# Editing a minibinder against glutaredoxin

The glutaredoxin surface covered by this 79-residue minibinder combines a cysteine-bearing loop with neighbouring helices, placing hydrophobic patches beside positively charged side chains.

Target sequence: MMTMNDKEKIENIIKSDEVVVFMKGTPDFPQCGFSANVIGILNYFNIKFTSFNVLEDNLVREGIKNYSNWPTIPQIYIKKEFVGGCDILRELAENGEIEDLFQKHNITYQVKKN

Starting binder: SKEKIEEILKEIEELVKKYDLEPEDAVYLMLMKAGDVAIEVAKEFIKKMSDEEKEKLKKYLAALPGEPMKELLEWLKKQ

Backbone model:
């Protein structure tokens, strides 16, 4: 069960940017393959985001799973809305639907040139 | 060498304890950080895994890009 203080901290992290990623490690040094994959997708689209390294705060690491009712890390939030984890973001990218996600939330993105 | 592999395994095991990492995260770190012995280190670690953990690892590796992931997955499928 998540405490009031833990919920408040999580909500403050979520609202710190338009796109927020809870991940294992940092964007420069991801500590799991799924976190690395999410970061790679976001970087491909030149998404501005803030990350939170759950390995440094076990209460947030477990609390975010209860907050979203989603059992795994990474977790992506866009304008405070939980949009999914690695599998969902990868599926959207593969299906050509990820730009629609960014457009729906009015998130600035770019597609890298070859 | 066997000694280099054992040193790397010890270092990764310490990280697993410190951060309470999942077994598949440890394998990821071995593949990204162990250089030319990465596959050997990962194989030694996987030998200690349960059948359930190995099945979870297969799904994990299949979902990730990169030649080390593909190589290890193909080996694991033959075990």
């Amino acid at each position: 069960m998540m405490t009031m203080n833990d919920k408040e901290k999580i909500e403050n992290i979520i609202k710190s940017d338009e796109v927020v990623v809870f991940m294992k490690g940092t964007p420069d040094f991801p500590q799991c393959g799924f976190s690395a994959n999410v970061i790679g997708i976001l970087n491909y689209f030149n998404i501005k985001f803030t990350s939170f390294n759950v390995l440094e705060d076990n209460l947030v690491r477990e609390g975010i799973k209860n907050y979203s009712n989603w059992p795994t890390i990474p977790q992506i939030y866009i304008k405070k809305e939980f949009v999914g984890g690695c599998d969902i973001l990868r599926e959207l990218a593969e299906n050509g639907e990820i730009e629609d996600l960014f457009q729906k939330h009015n998130i600035t993105y770019q597609v890298k040139k070859n | 060498s066997k000694e280099k592999i054992e040193e790397i395994l010890k270092e990764i095991e310490e990280l697993v304890k410190k951060y309470d990492l999942e077994p598949e995260d440890a394998v990821y770190l071995m593949l990204m950080k162990a250089g030319d012995v990465a596959i050997e280190v990962a194989k030694e670690f996987i030998k200690k895994m349960s059948d359930e953990e190995k099945e979870k690892l297969k799904k994990y590796l299949a979902a990730l890009p990169g030649e080390p992931m593909k190589e290890l997955l193909e080996w694991l499928k033959k075990q």

The structures and effects described here are all computed predictions, untested by experiment. Each step edits the reference, the best binder so far, and is compared with it; only an improvement is carried forward.

## Step 1: D25→F, K33→S, Y60→L

Binder D25 forms a salt bridge with target K24 and touches C32, binder K33 grazes target Q31, and binder Y60 meets target F34 and hydrogen-bonds to the G33 backbone. Predicted affinity falls sharply. No reliable binding mode emerges, plausibly because two polar anchors disappear together.

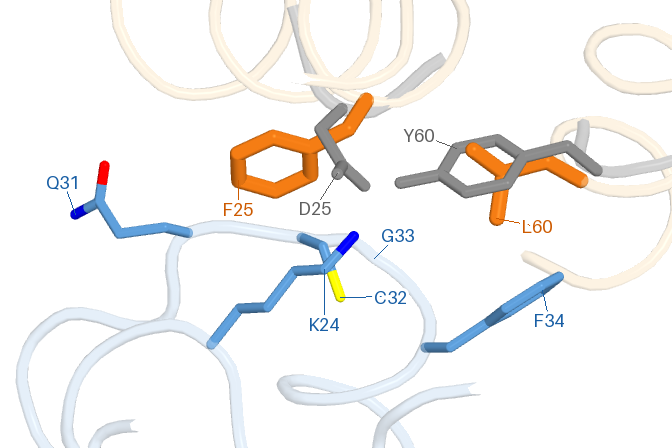
D25→F and Y60→L overlaid on the reference pose, with old side chains gray, new ones orange and target K24, C32, G33 and F34 blue. Only one of the repeated predictions is pictured each time, with dashes for its possible hydrogen bonds; the text counts only contacts that most of the models share.

## Step 2: Y19→L, Y28→W, L64→E

Binder Y19 contacts target L55 and R61, Y28 covers target Q31 to G33 and A36, and L64 rests on target G33 and F34. The combination is predicted to be severely damaging. Docking becomes uncertain; a carboxylate beside the F34 ring is one possible cause.

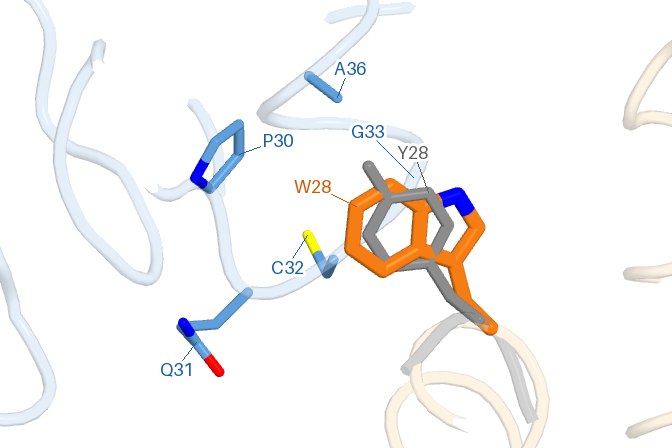
Y28→W beside target P30 to G33 and A36.

## Step 3: Y19→D, L21→F

Both original residues lie against target L55. Their replacement is predicted to weaken binding greatly. The binder has no dependable placement, perhaps because charge and added bulk suit this leucine patch poorly.

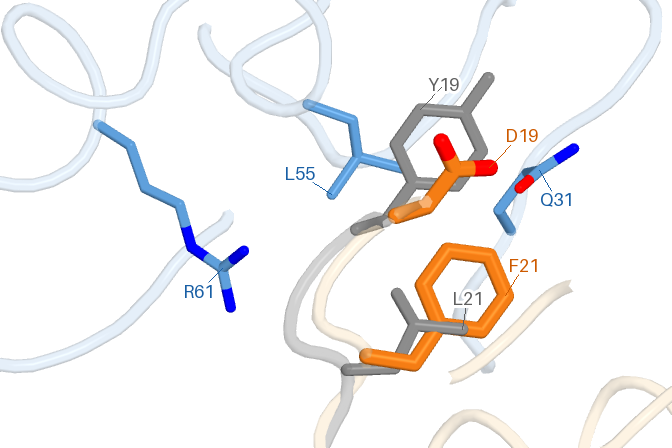
Y19→D and L21→F near target Q31, L55 and R61.

## Step 4: A63→I, L64→K

In binder helix 4, A63 brushes target F34, N37 and R90, while L64 covers target G33 and F34. Predicted affinity falls. The pose is unresolved, which may reflect charge on a nonpolar patch or crowding by isoleucine.

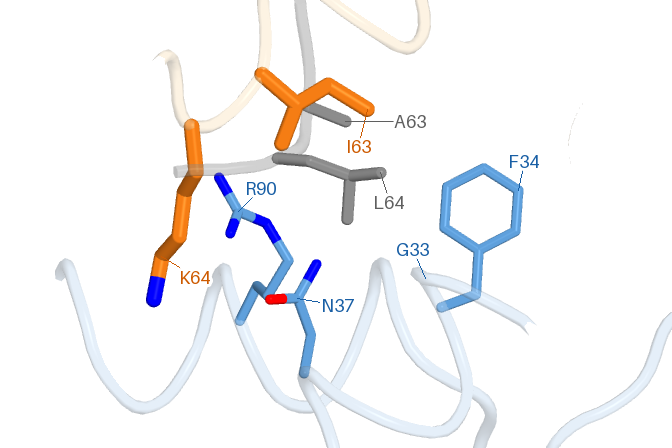
A63→I and L64→K facing target G33, F34, N37 and R90.

## Step 5: Y28→W, P65→K

Y28, in binder helix 2, spans target Q31 to G33 and A36; binder loop residue P65 has no lasting contact. The pair is predicted to be advantageous and enters the reference.

W28 keeps the tyrosine's contacts and also reaches target P30, while K65 stays unengaged. Binder A63 now meets target F34 and forms a backbone hydrogen bond with R90. The broader indole probably covers the loop better, although removing proline could also help the end of helix 4 settle.

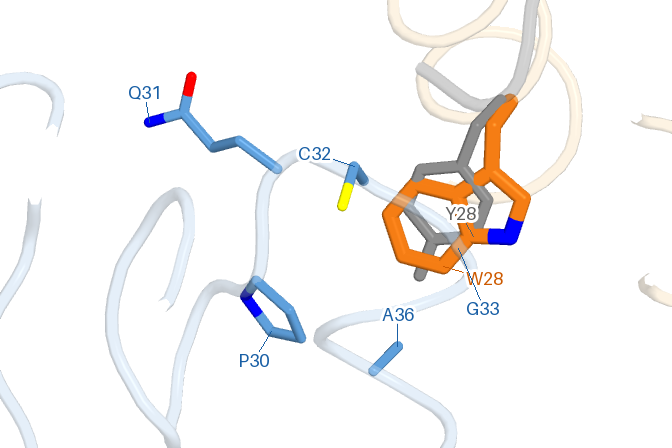
Y28→W alongside target P30 to G33 and A36.

## Step 6: Y19→V, L29→V

Binder Y19 touches target L55 and makes a backbone hydrogen bond with R61; binder L29 leans on target Q31. Predicted affinity rises, and both valines are carried forward. They preserve these contacts, and binder E22 gains a salt bridge to target R61, possibly because smaller side chains let its loop adjust.

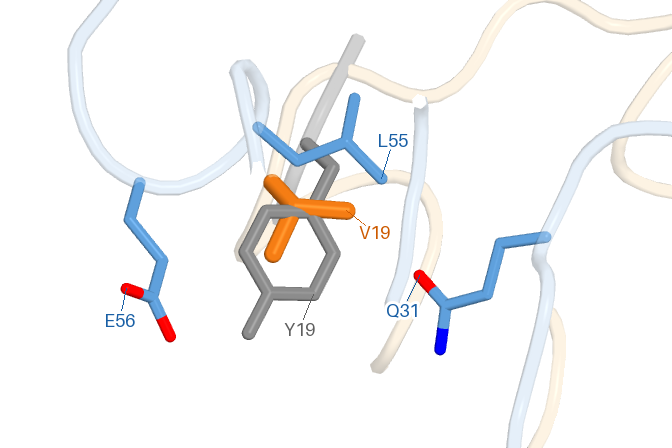
Y19→V near target Q31, L55 and E56.

## Step 7: V19→Y, D25→S

Binder V19 contacts target L55 and R61, and D25 pairs with target K24. The edits are predicted to be highly damaging. No convincing pose remains. Since tyrosine occupied position 19 in earlier references, the lost aspartate is the likelier cause.

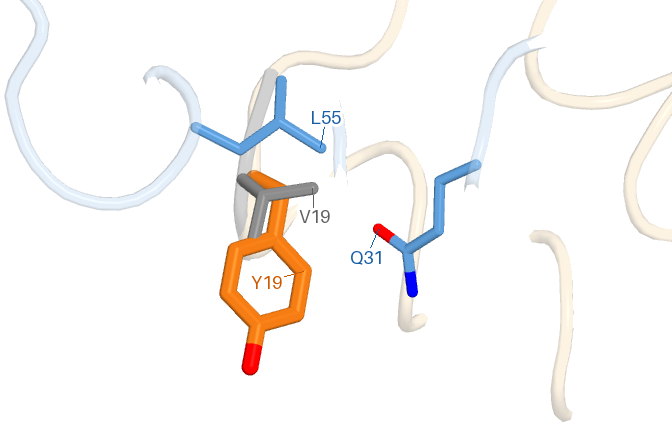
V19→Y overlaid on the reference pose near target Q31 and L55.

## Step 8: E22→Q, L64→Q

Binder E22 pairs with target R61, and L64 sits against target G33 and F34. Predicted affinity drops steeply. The binder's position becomes uncertain, presumably because glutamine supplies neither the negative charge nor the hydrophobic surface it replaces.

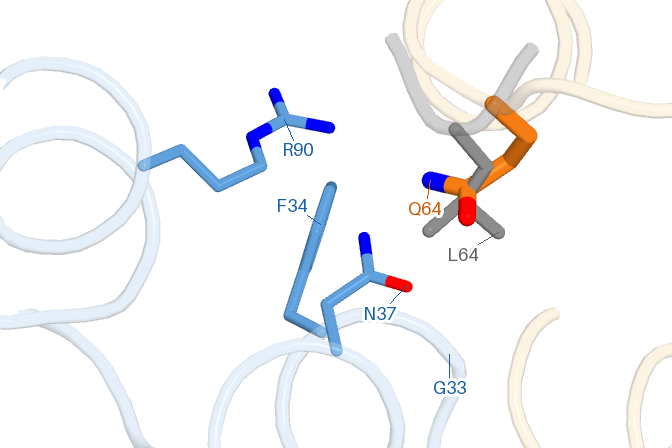
L64→Q overlaid on the reference pose near target G33, F34, N37 and R90.

## Step 9: W28→Y, Y60→F, L64→V

Binder W28 covers target P30 to G33 and A36, while Y60 and L64 share target G33 and F34. The modelled interface deteriorates markedly.

Y28 misses target P30, and F60, lacking a hydroxyl, keeps target F34 but loses the G33 hydrogen bond. V64 retains the leucine's partners. The losses apparently outweigh a new salt bridge between binder K65 and target E94.

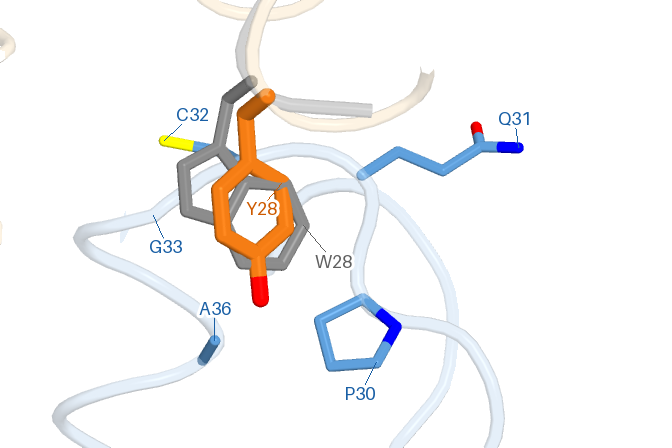
W28→Y beside target P30 to G33 and A36.

## Step 10: L15→I, D20→W, L21→I

Binder L15 skims target Q31, D20 makes a backbone hydrogen bond with target R61, and L21 touches target L55. The edits are predicted to weaken binding substantially.

W20 and I21 keep their partners, but I15 has no steady contact and binder V19 loses its backbone hydrogen bond with R61. Added bulk and branching may distort this end of helix 1 and the following loop.

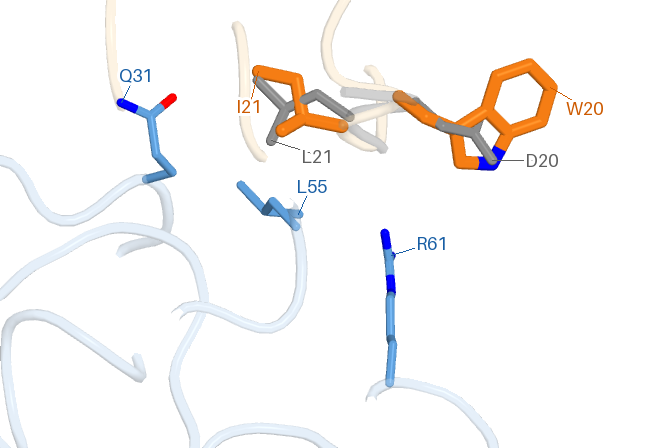
D20→W and L21→I near target Q31, L55 and R61.

## Step 11: E22→R, Y60→L

Binder E22 bridges to target R61, and Y60 engages target G33 and F34. Predicted affinity falls far below the reference. No pose is trustworthy: arginine could repel R61, and a leucine side chain cannot hydrogen-bond to G33.

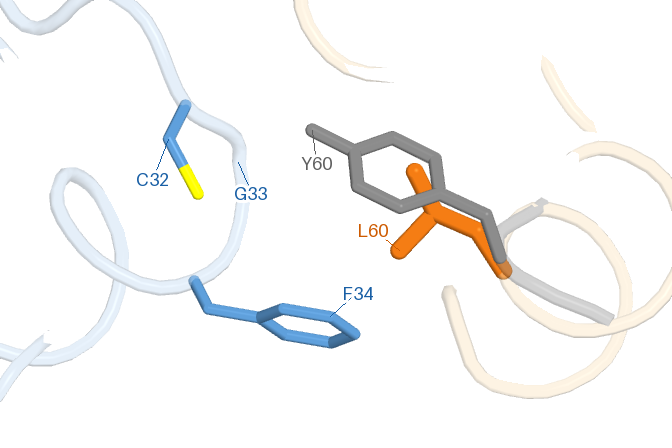
Y60→L overlaid on the reference pose near target C32, G33 and F34.

## Step 12: L15→M, V19→Y, K33→N

Binder L15 and K33 lightly touch target Q31 and F29, respectively, and V19 contacts target L55 and R61. The edits are predicted to strengthen binding, and all three join the reference.

M15 still grazes Q31, Y19 keeps the valine's contacts, and N33 has no regular partner. Binder E22 loses its salt bridge. These contacts do not explain the gain.

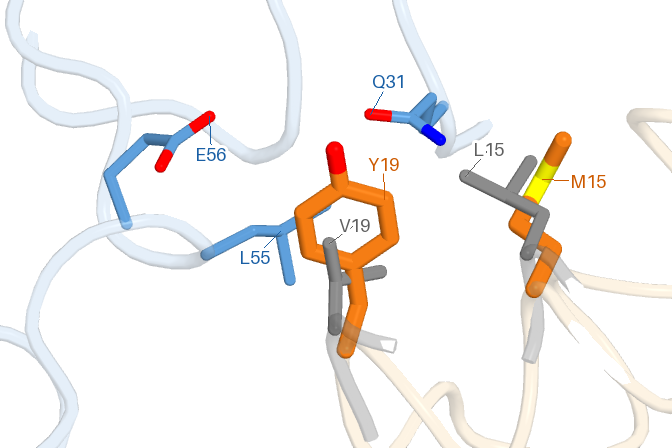
V19→Y and L15→M near target Q31, L55 and E56.

## Step 13: Y19→S, W28→Y

Binder Y19 engages target L55 and R61, while W28 extends over the target's cysteine loop. The modelled interface deteriorates. S19 merely brushes target Q31 and L55 and loses the R61 hydrogen bond, and Y28 gives up target P30 and Q31. Reduced coverage of both patches is the likely cost.

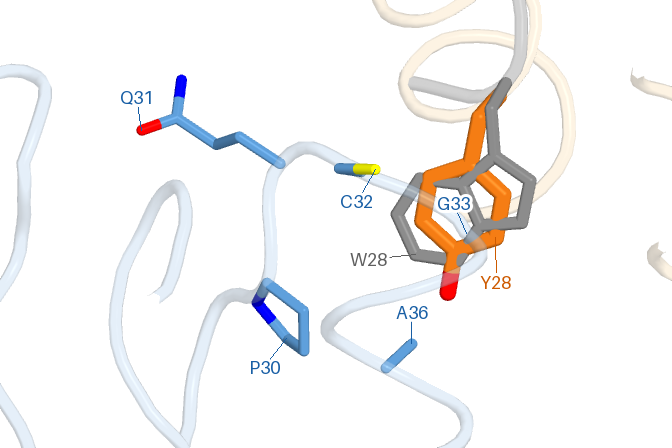
W28→Y facing target P30 to G33 and A36.

## Step 14: L21→I, D25→G

Binder L21 rests on target L55, and D25 meets target K24 and C32. The pair is predicted to be strongly damaging. No clear binding mode survives; glycine removes the charge facing K24 and may also loosen helix 2.

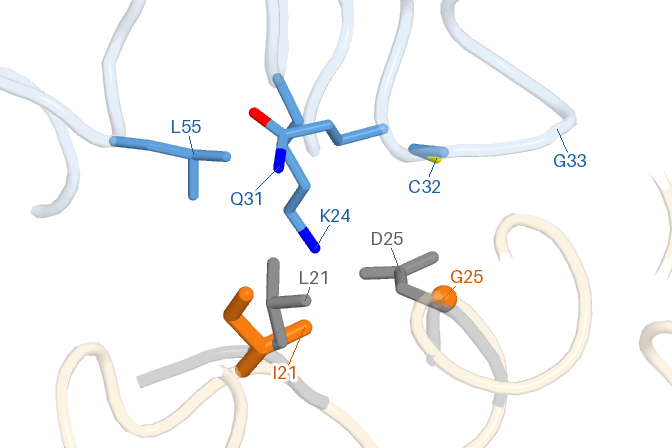
L21→I and D25→G overlaid on the reference pose near target K24, C32 and L55.

## Step 15: Y19→I, D25→W

Binder Y19 adjoins target L55 and R61, and D25 offsets the charge of target K24. Predicted affinity falls heavily. The binder cannot be placed reliably, consistent with a bulky, neutral indole being a poor partner for this lysine.

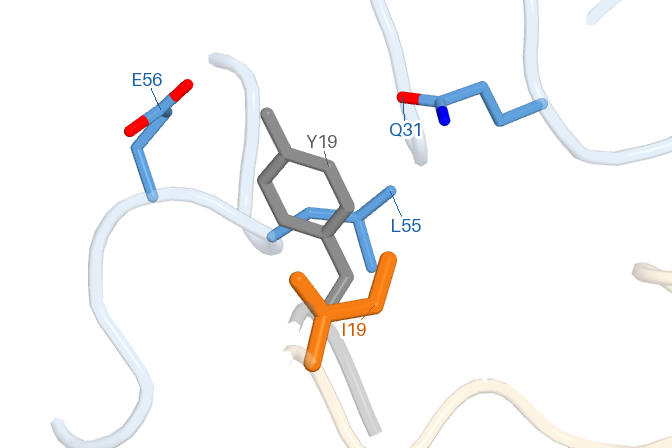
Y19→I overlaid on the reference pose near target Q31, L55 and E56.

## Step 16: Y19→R, W28→V

Binder Y19 lies on target L55, and W28 spans target P30 to G33 and A36. The edits are predicted to weaken binding severely. Docking is ill-defined; valine is probably too small to cover the loop, and arginine may be repelled by target R61.

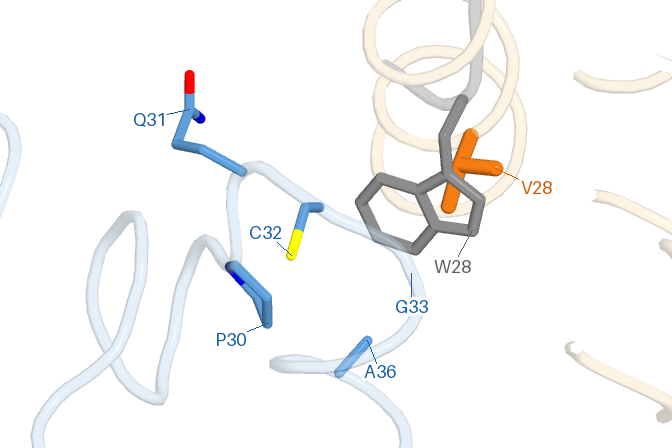
W28→V beside target P30 to G33 and A36.

## The combined edits: L15→M, Y28→W, L29→V, K33→N, P65→K

The reference from step 12 is the best design overall, with a confidently modelled interface and much better predicted binding than the start.

Final binder: SKEKIEEILKEIEEMVKKYDLEPEDAVWVMLMNAGDVAIEVAKEFIKKMSDEEKEKLKKYLAALKGEPMKELLEWLKKQ

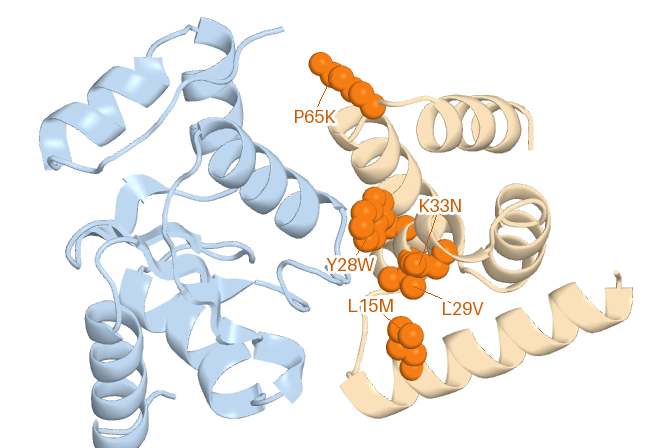
The final complex, with the target pale blue, the binder pale orange and side chains that differ from the start as orange spheres.

Because every step combines edits, individual preferences remain inferences. At the centre, the predictions favor a broad aromatic, binder W28, over target P30 to G33, and an acid, binder D25, facing target K24. Against target G33 and F34 they favor binder Y60, offering both ring and hydroxyl, with nonpolar L64 and small A63.

Near target L55 and R61, they favor retaining binder D20 and L21, with tyrosine or valine at position 19. Binder V29 suffices against target Q31, and the salt bridge from binder E22 appears dispensable. The predictions argue against removing the binder's charge at 25, shrinking the ring at 28, losing the hydroxyl at 60, charging position 19, or putting a polar side chain at 64.